Side-chain swaps in a nanobody against a Leptospira ankyrin repeat protein

The target, an ankyrin repeat protein from Leptospira kirschneri: MHETNIENILEYPNLVRKLLQTGWYPNQILEWKKTKFNGRKKSIQTEEKTLLILAMENNLIPAETVRVLLKYGANPGLGVKRNSEGKEYMFYPLAAINLNGNNILKESKQKILIDWKK

The starting binder, a nanobody: QVQLVESGGGLVQAGGSLRLSCAASGSIFSINLMGWYRQAPGKERELVAAIFISSDSTYYADSVKGRFTISRDNAKNTVYLQMNSLKPEDTAVYYCAAVSIRTAAIYWGQGTQVTVSS

Computed backbone of the complex, before any changes:
């Protein structure tokens, strides 16, 4: 099985730290394919995420991964373009917390991001 | 692009040992980390052990520390997991994984069953 779901490594902050030390670019932009339905019409759309956006939104990724990414230069002000109902907007890591379904984890990650000083 | 082939799984009594092998082939030049995940029925996939290709630095889940040893053979692009003092809780499908930070991808093997009887 060949899957490119890098989030499975983001669940392990110590490994993320070592990969960043090895040269993983912390502001890498990743592409995700999403299937959208408009009535019965199926379409495949590409959605961009940064590592930090992914770490904020995913409830399996611990808050410590967010802290590690920031420590190694992940930019909380780096957003990606999104399109919703024909309108373009910038999507930032802080906004990505709204997709996280775990309230305790959400509060921890939000606090880390808001309190971060660069 | 990267193919991983696991071997060495099987049935063993508690307290016994098994050695898993994972041979990597294909576009392996950018692989930074190889390791083993496991998944028991009804549970989430978890990282068991990993080894960094450039440094031979290792990672172990707390549940296997002292019992499992990960190693590799540079000449064969093969990673091994020596599993000693096996417990019924170690019963799972074990998946070899390889991580590339260049492609932001995890590549997976097909899995090998390990069953530890009490």
């Amino acid at each position: 099985m060949h899957e490119t779901n890098i989030e499975n490594i983001l669940e392990y902050p110590n490994l993320v730290r070592k990969l960043l030390q090895t040269g993983w670019y912390p502001n890498q932009i990743l592409e995700w394919k999403k299937t959208k339905f408009n009535g019965r019409k199926k379409s495949i759309q590409t959605e961009e995420k940064t590592l930090l956006i992914l770490a904020m939104e995913n409830n399996l990724i611990p808050a410590e991964t967010v802290r590690v990414l920031l420590k190694y230069g992940a930019n909380p002000g780096l957003g990606v373009k999104r399109n919703s109902e024909g309108k373009e907007y910038m999507f930032y890591p802080l906004a990505a917390i709204n997709l996280n379904g775990n309230n305790i984890l959400k509060e921890s990650k939000q606090k880390i991001l808001i309190d971060w000083k660069k | 692009q990267v193919q991983l082939v696991e071997s060495g799984g099987g049935l063993v009594q508690a307290g016994g040992s098994l050695r898993l092998s994972c041979a990597a082939s294909g576009s392996i030049f950018s692989i930074n980390l190889m390791g083993w995940y496991r998944q028991a029925p009804g549970k989430e996939r978890e990282l068991v052990a990993a080894i960094f290709i450039s440094s031979d630095s290792t990672y172990y889940a707390d549940s296997v520390k002292g019992r499992f040893t990960i190693s590799r053979d540079n000449a064969k692009n093969t990673v091994y997991l020596q599993m000693n003092s096996l417990k019924p809780e170690d019963t799972a499908v074990y998946y070899c994984a390889a991580v590339s930070i260049r492609t932001a991808a995890i590549y997976w093997g097909q899995g090998t069953q390990v069953t530890v009887s009490s």

The site lay near the target's N-terminus, running from His2 through Ile6, Asn8 and Tyr12 to a helix bearing Leu15, Lys18 and Leu19, and on to Trp24 and Gln28. The binder met that helix with Phe52 and Tyr59 from CDR2. In CDR3, its Ile101 reached the target's Trp24 and its Ile106 lay against Asn8, while its Leu33, in CDR1, rested on Ile9.

All structures and outcomes here came from prediction rather than measurement, and real binding may differ. Numbering is sequential along each chain, without an antibody scheme. Every swap was in the binder, and every variant was built on and compared with the working design, the best so far.

The pair Tyr59Gly and Ala104Val is worth a look, because it was predicted to impair binding severely. Tyr59 had packed against the target's Leu15, while Ala104 in CDR3 only grazed Thr4, Ile6, Gln28 and Leu30. The variant could not be placed reliably. Glycine removes an aromatic surface and valine adds branched bulk, and either may have been costly.

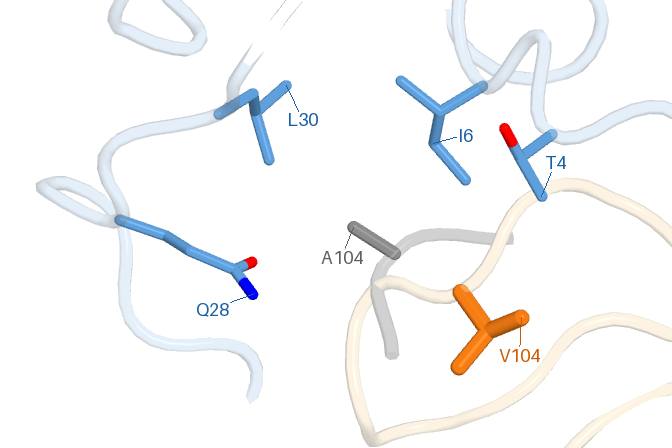
Ala104Val, overlaid on the earlier pose near target Thr4, Ile6, Gln28 and Leu30, with the old side chain gray, the new one orange and target residues blue. Dashes in these pictures mark polar contacts in a single prediction; the text counts only contacts that most of the models share.

Introduced together, Phe52Leu and Ile106Lys gave a badly compromised predicted affinity. Phe52 had covered the target's Leu15, Lys18 and Leu19, and Ile106 had lain on Asn5, Ile6 and Asn8. No dependable pose emerged. Leucine may have covered too little of the helix, or lysine may have put a charge among uncharged neighbours.

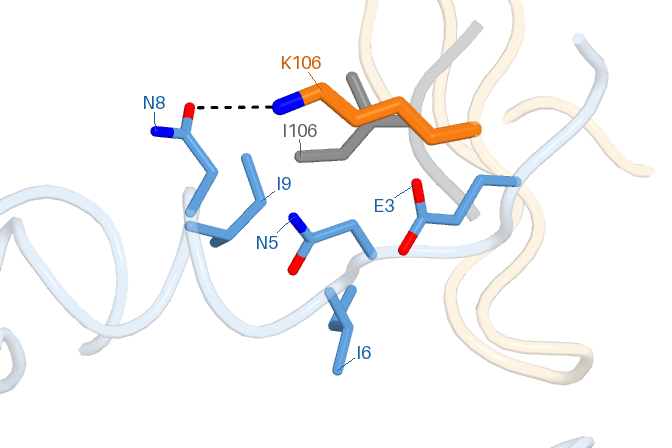
Ile106Lys beside target Glu3, Asn5, Ile6, Asn8 and Ile9.

As a result of Val99Met and Ala105Glu, much of the expected affinity was lost. Both original CDR3 residues just brushed the target's Ile6, with Val99 also near Ile9 and Leu19. The variant's position was uncertain, so contacts offer no explanation, though longer side chains may have lacked room.

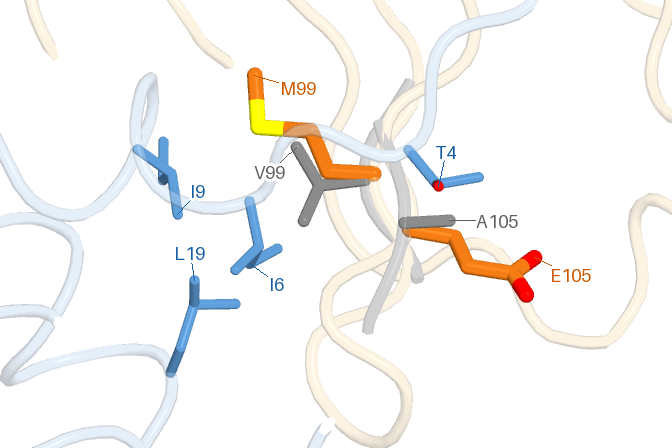
Val99Met and Ala105Glu, overlaid on the earlier pose near target Thr4, Ile6, Ile9 and Leu19.

The outcome of Ile101Leu with Ile106Gln was a more stable modelled complex. Leu101 kept the packing on the target's Leu19 and Trp24, let go of Gly23 and added a backbone hydrogen bond to Gln28. Gln106 traded isoleucine's packing for a hydrogen bond to Asn8 and a backbone-to-backbone bond with Thr4. An amide plausibly suits this partly polar stretch, although the two swaps cannot be credited separately.

Elsewhere, the binder's Leu33 gained contact with the target's Leu15 as its Leu47 lost it, and its Thr58 made a backbone hydrogen bond to Lys18. This became the working design.

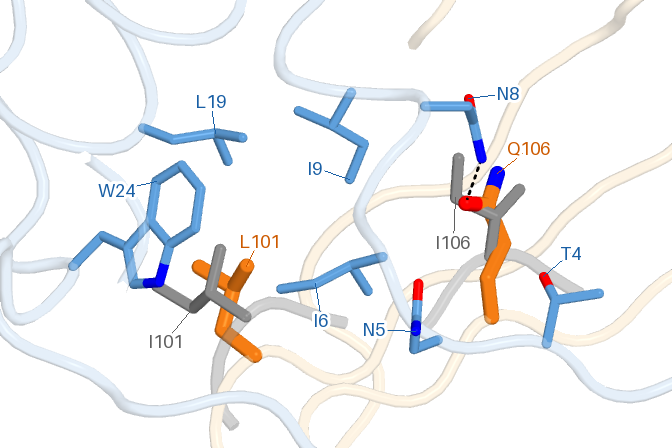
Ile106Gln and Ile101Leu with target Thr4, Ile6, Asn8, Leu19 and Trp24.

Following Tyr59Trp and Tyr107Asn, predicted affinity decreased sharply. Trp59 kept the target's Leu15 and reached Tyr12, but Asn107 in CDR3 gave up tyrosine's packing on Glu3 and scarcely met Asn5. The pose shifted, and the binder's Tyr37 lost its hydrogen bond to Asn8. The larger ring's extra reach apparently did not make up for the disruption.

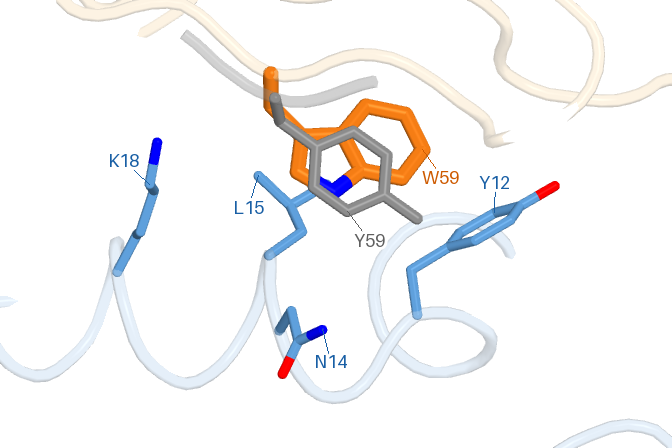
Tyr59Trp beside target Tyr12, Asn14, Leu15 and Lys18.

The modelled interaction suffered heavily in the variant carrying Leu33Tyr and Leu101Met. The leucines had rested on hydrophobic target residues, Leu33 on Leu15 and Leu101 on Leu19 and Trp24. No trustworthy pose remained. Both replacements can pack against nonpolar surfaces, so shape may have been the difficulty.

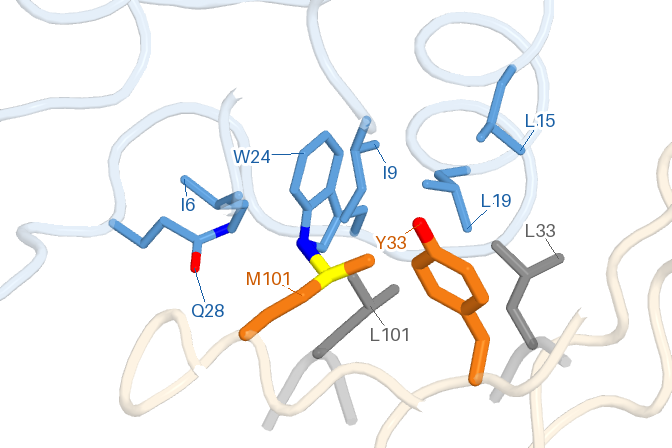
Leu101Met and Leu33Tyr near target Ile9, Leu15, Leu19 and Trp24.

Val99Thr with Ala105Thr deserves a look, because it improved predicted binding. Val99 had packed on the target's Ile9, whereas Thr99 only skimmed Ile6 and Ile9. Thr105 lay against Glu3, as alanine had. Those contacts hardly explain the result, but the binder's Gln106 now packed on Ile6 and Ile9, and its Phe52 reached Thr22. Small, branched, polar side chains may have helped the loop settle. Both swaps joined the working design.

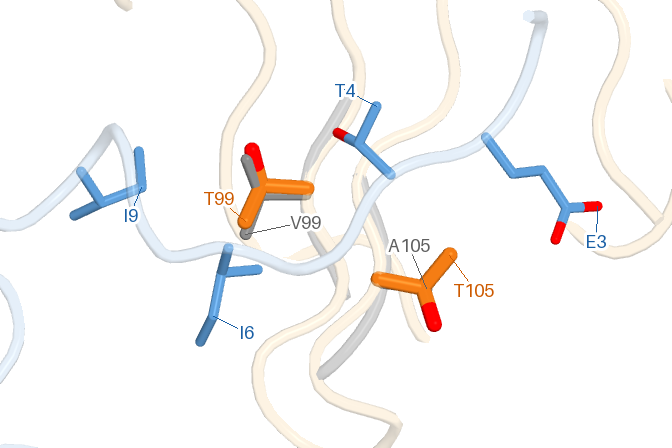
Ala105Thr and Val99Thr with target Glu3, Thr4, Ile6 and Ile9.

Once introduced, Ile28Thr and Ala104Gly gave a lower predicted affinity. The binder's position 28, in CDR1, had no lasting target contact either way. Gly104 replaced alanine's packing on the target's Ile6 with a hydrogen bond between their backbones. Losing the methyl group and loosening the loop may have outweighed that bond.

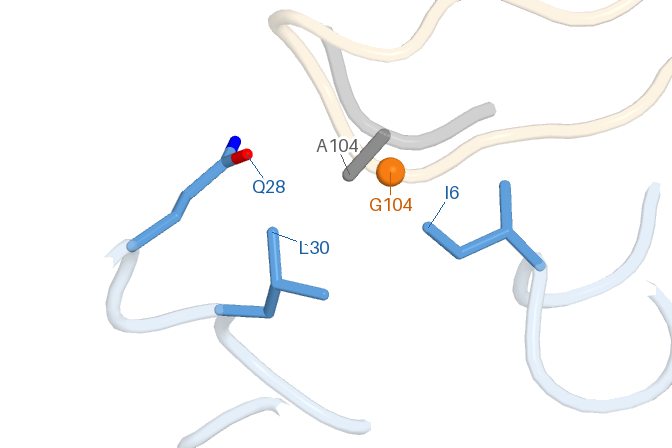
Ala104Gly near target Ile6, Gln28 and Leu30.

With Leu33Phe and Thr105Asp, a great deal of expected affinity was lost. Phe33 spread from the target's Leu15 onto Ile9 and Leu19, and Asp105 left Glu3 to pack and hydrogen-bond with His2. Meanwhile the backbone bond from the binder's Gln106 moved from Thr4 to Glu3, and that from its Trp108 to His2 vanished. This altered pairing may have cost more than the new contacts returned.

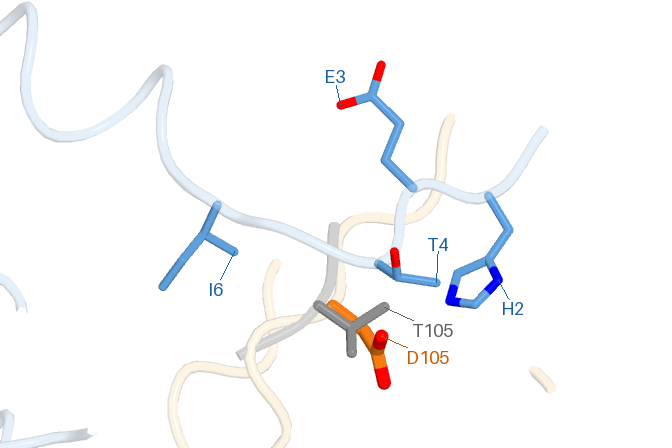
Thr105Asp beside target His2, Glu3, Thr4 and Ile6.

The computed outcome of Ser54Gly and Ala104Gly was a strongly destabilized complex. Position 54, in CDR2, had no consistent contact before or after. Gly104 again gave up packing on the target's Ile6, this time bonding to the backbones of Asn5 and Ile6. The binder's Thr105 lost Glu3, and its Gln106 lost Thr4 and Ile9, suggesting that a more flexible loop had rearranged.

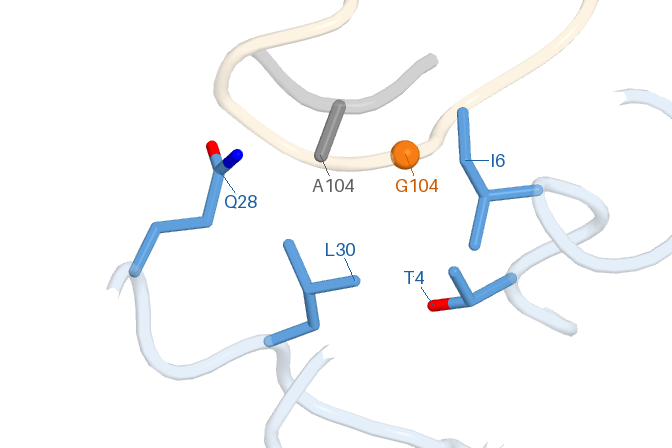
Ala104Gly near target Thr4, Ile6, Gln28 and Leu30.

Predicted affinity fell steeply after Ser100Lys and Ala104Gly. Ser100 in CDR3 had lightly touched the target's Ile6, and lysine found no regular partner. Gly104 exchanged its packing for a backbone bond to Asn5, while the binder's Gln106 lost Thr4 and Ile6. Glycine at 104 had now accompanied a loss with three different companions, which casts suspicion on it without isolating it.

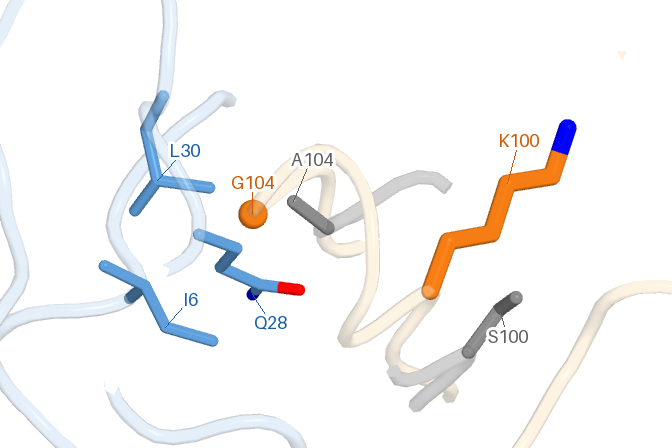
Ala104Gly and Ser100Lys near target Ile6, Gln28 and Leu30.

The predicted interaction suffered greatly with Leu101Asp and Tyr107Asp. Leu101 had sat on the target's Leu19 and Trp24, and Tyr107 on Glu3. The variant had no reliable placement. One carboxylate would have faced a greasy patch and the other a like charge, both plausible penalties.

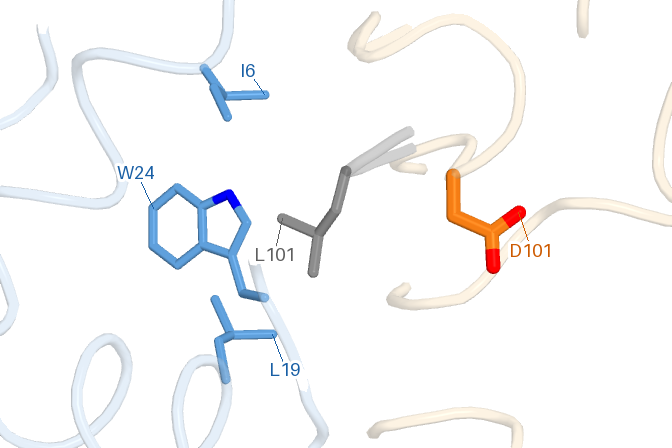
Leu101Asp, overlaid on the earlier pose near target Ile6, Leu19 and Trp24.

Tyr59Thr with Tyr107Arg merits a look, because it was predicted to impair binding. Tyr59 had packed on the target's Asn14 and Leu15, whereas threonine only grazed Leu15 and Lys18. Arg107 kept the packing on Glu3 and added a salt bridge, but the binder's Phe52 lost Thr22. The charge pair seemingly could not offset thinner coverage of the helix.

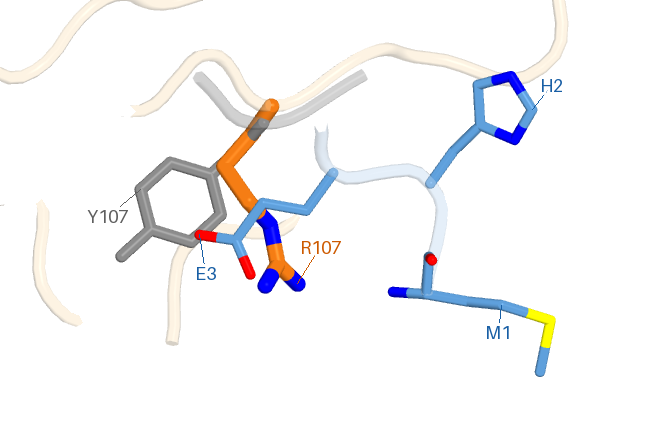
Tyr107Arg beside target Met1, His2 and Glu3.

Put into the binder, Leu33Phe and Tyr59Arg gave a far weaker predicted affinity. Both original residues had packed on the target's Leu15, and no credible pose survived their replacement. Phenylalanine may have crowded that spot, while arginine would have brought positive charge near the target's Lys18.

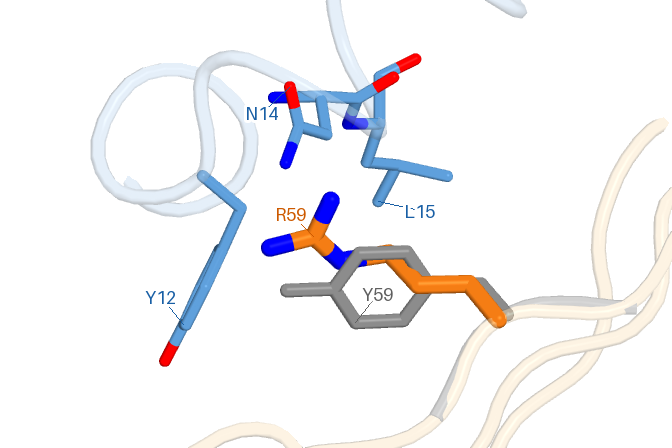
Tyr59Arg, overlaid on the earlier pose near target Tyr12, Asn14 and Leu15.

As a result of Leu33Gln and Tyr59Gly, expected affinity was largely lost. The same two contacts with the target's Leu15 were at stake, and the pose was again unresolved. A polar amide and a missing side chain would probably leave that leucine poorly covered.

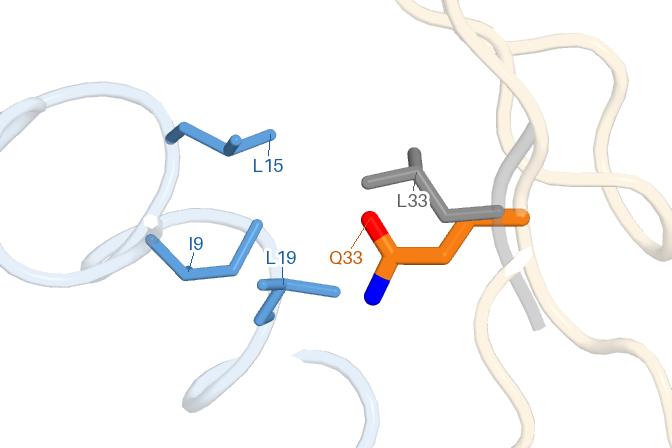
Leu33Gln, overlaid on the earlier pose near target Ile9, Leu15 and Leu19.

The outcome of Thr99Met and Leu101Trp was a much less stable modelled complex. Thr99 had sat lightly by the target's Ile6 and Ile9, and Leu101 against Leu19 and Trp24. The variant could not be positioned with confidence. Both swaps added bulk, perhaps more than CDR3 could accommodate.

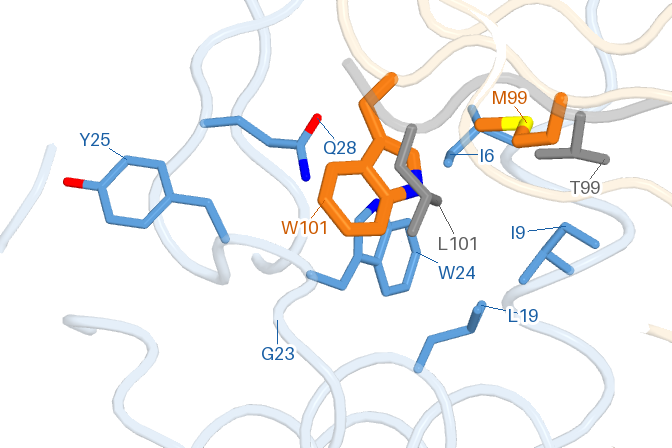
Leu101Trp and Thr99Met near target Ile6, Ile9, Leu19 and Trp24.

Following Tyr59Ile and Thr105Asn, computed affinity dropped a long way. Tyr59 had covered the target's Asn14 and Leu15, and Thr105 had met Glu3. No convincing pose was found. Isoleucine is hydrophobic but lacks tyrosine's flat face, and asparagine lacks threonine's methyl group; either difference could have mattered.

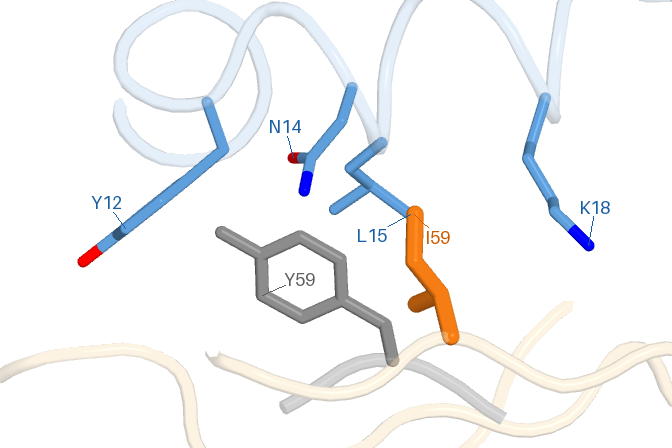
Tyr59Ile beside target Tyr12, Asn14, Leu15 and Lys18.

The modelled interaction suffered badly with Thr105Tyr and Gln106Leu. Thr105 had packed on the target's Glu3, while Gln106 had bonded to Thr4 and Asn8 and packed on Ile6 and Ile9. The variant lacked a dependable pose. Leucine cannot make a side-chain hydrogen bond, and tyrosine may have been too large next door.

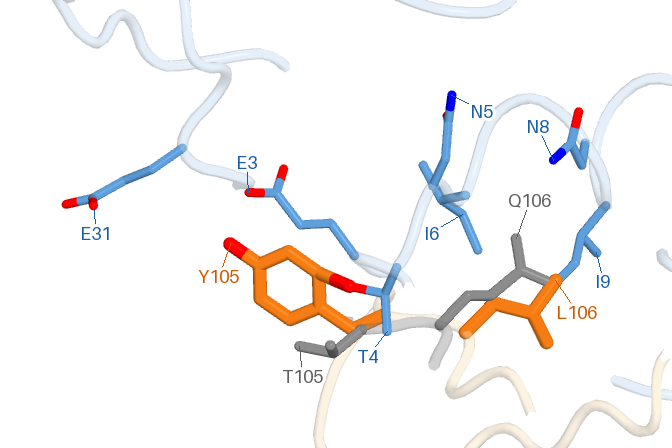
Gln106Leu and Thr105Tyr near target Glu3, Thr4, Ile6, Asn8 and Ile9.

The best design overall carried Val99Thr, Ile101Leu, Ala105Thr and Ile106Gln, all in CDR3. It was predicted to bind far better than the starting nanobody, with moderate confidence in the modelled interface.

Its sequence: QVQLVESGGGLVQAGGSLRLSCAASGSIFSINLMGWYRQAPGKERELVAAIFISSDSTYYADSVKGRFTISRDNAKNTVYLQMNSLKPEDTAVYYCAATSLRTATQYWGQGTQVTVSS

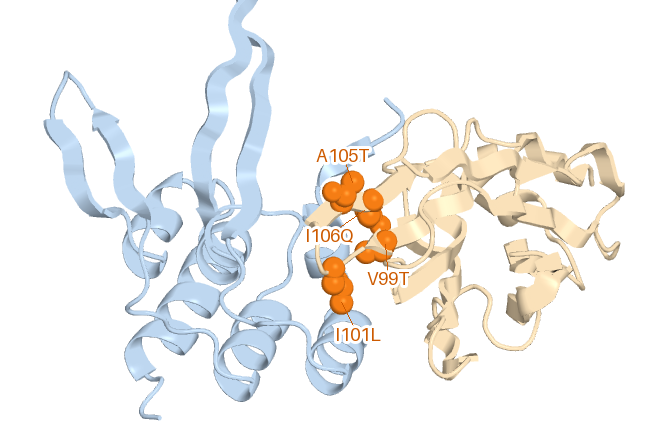
The whole final complex, with the target pale blue, the binder pale orange and side chains that differ from the start as orange spheres.

So what did this target want? Since swaps always came in pairs, preferences at single positions are inferences. On the target's helix, the predictions favored hydrophobic cover of a particular shape: the binder's Leu33 and Tyr59 on Leu15, its Phe52 from Leu15 to Thr22, and its Leu101 on Leu19 and Trp24.

Along the target's N-terminal stretch, they favored hydrogen bonding combined with modest packing. The binder's Gln106 offered an amide to Asn8 and its backbone to Thr4, Ala104 rested on Ile6, and Tyr107 lay against Glu3. Small threonines suited positions 99 and 105. From the framework, Tyr37 bonded to the target's Asn8, Leu47 to Tyr12, and Trp108 to His2 and Thr4.

The predictions argued against extra bulk at binder positions 33, 99 and 101, glycine at 104, acids at 101, 105 and 107, and every replacement tried for Tyr59. New contacts alone were a poor guide, and the favored design kept both the helix covered and the backbone pairing with the target's N-terminus intact.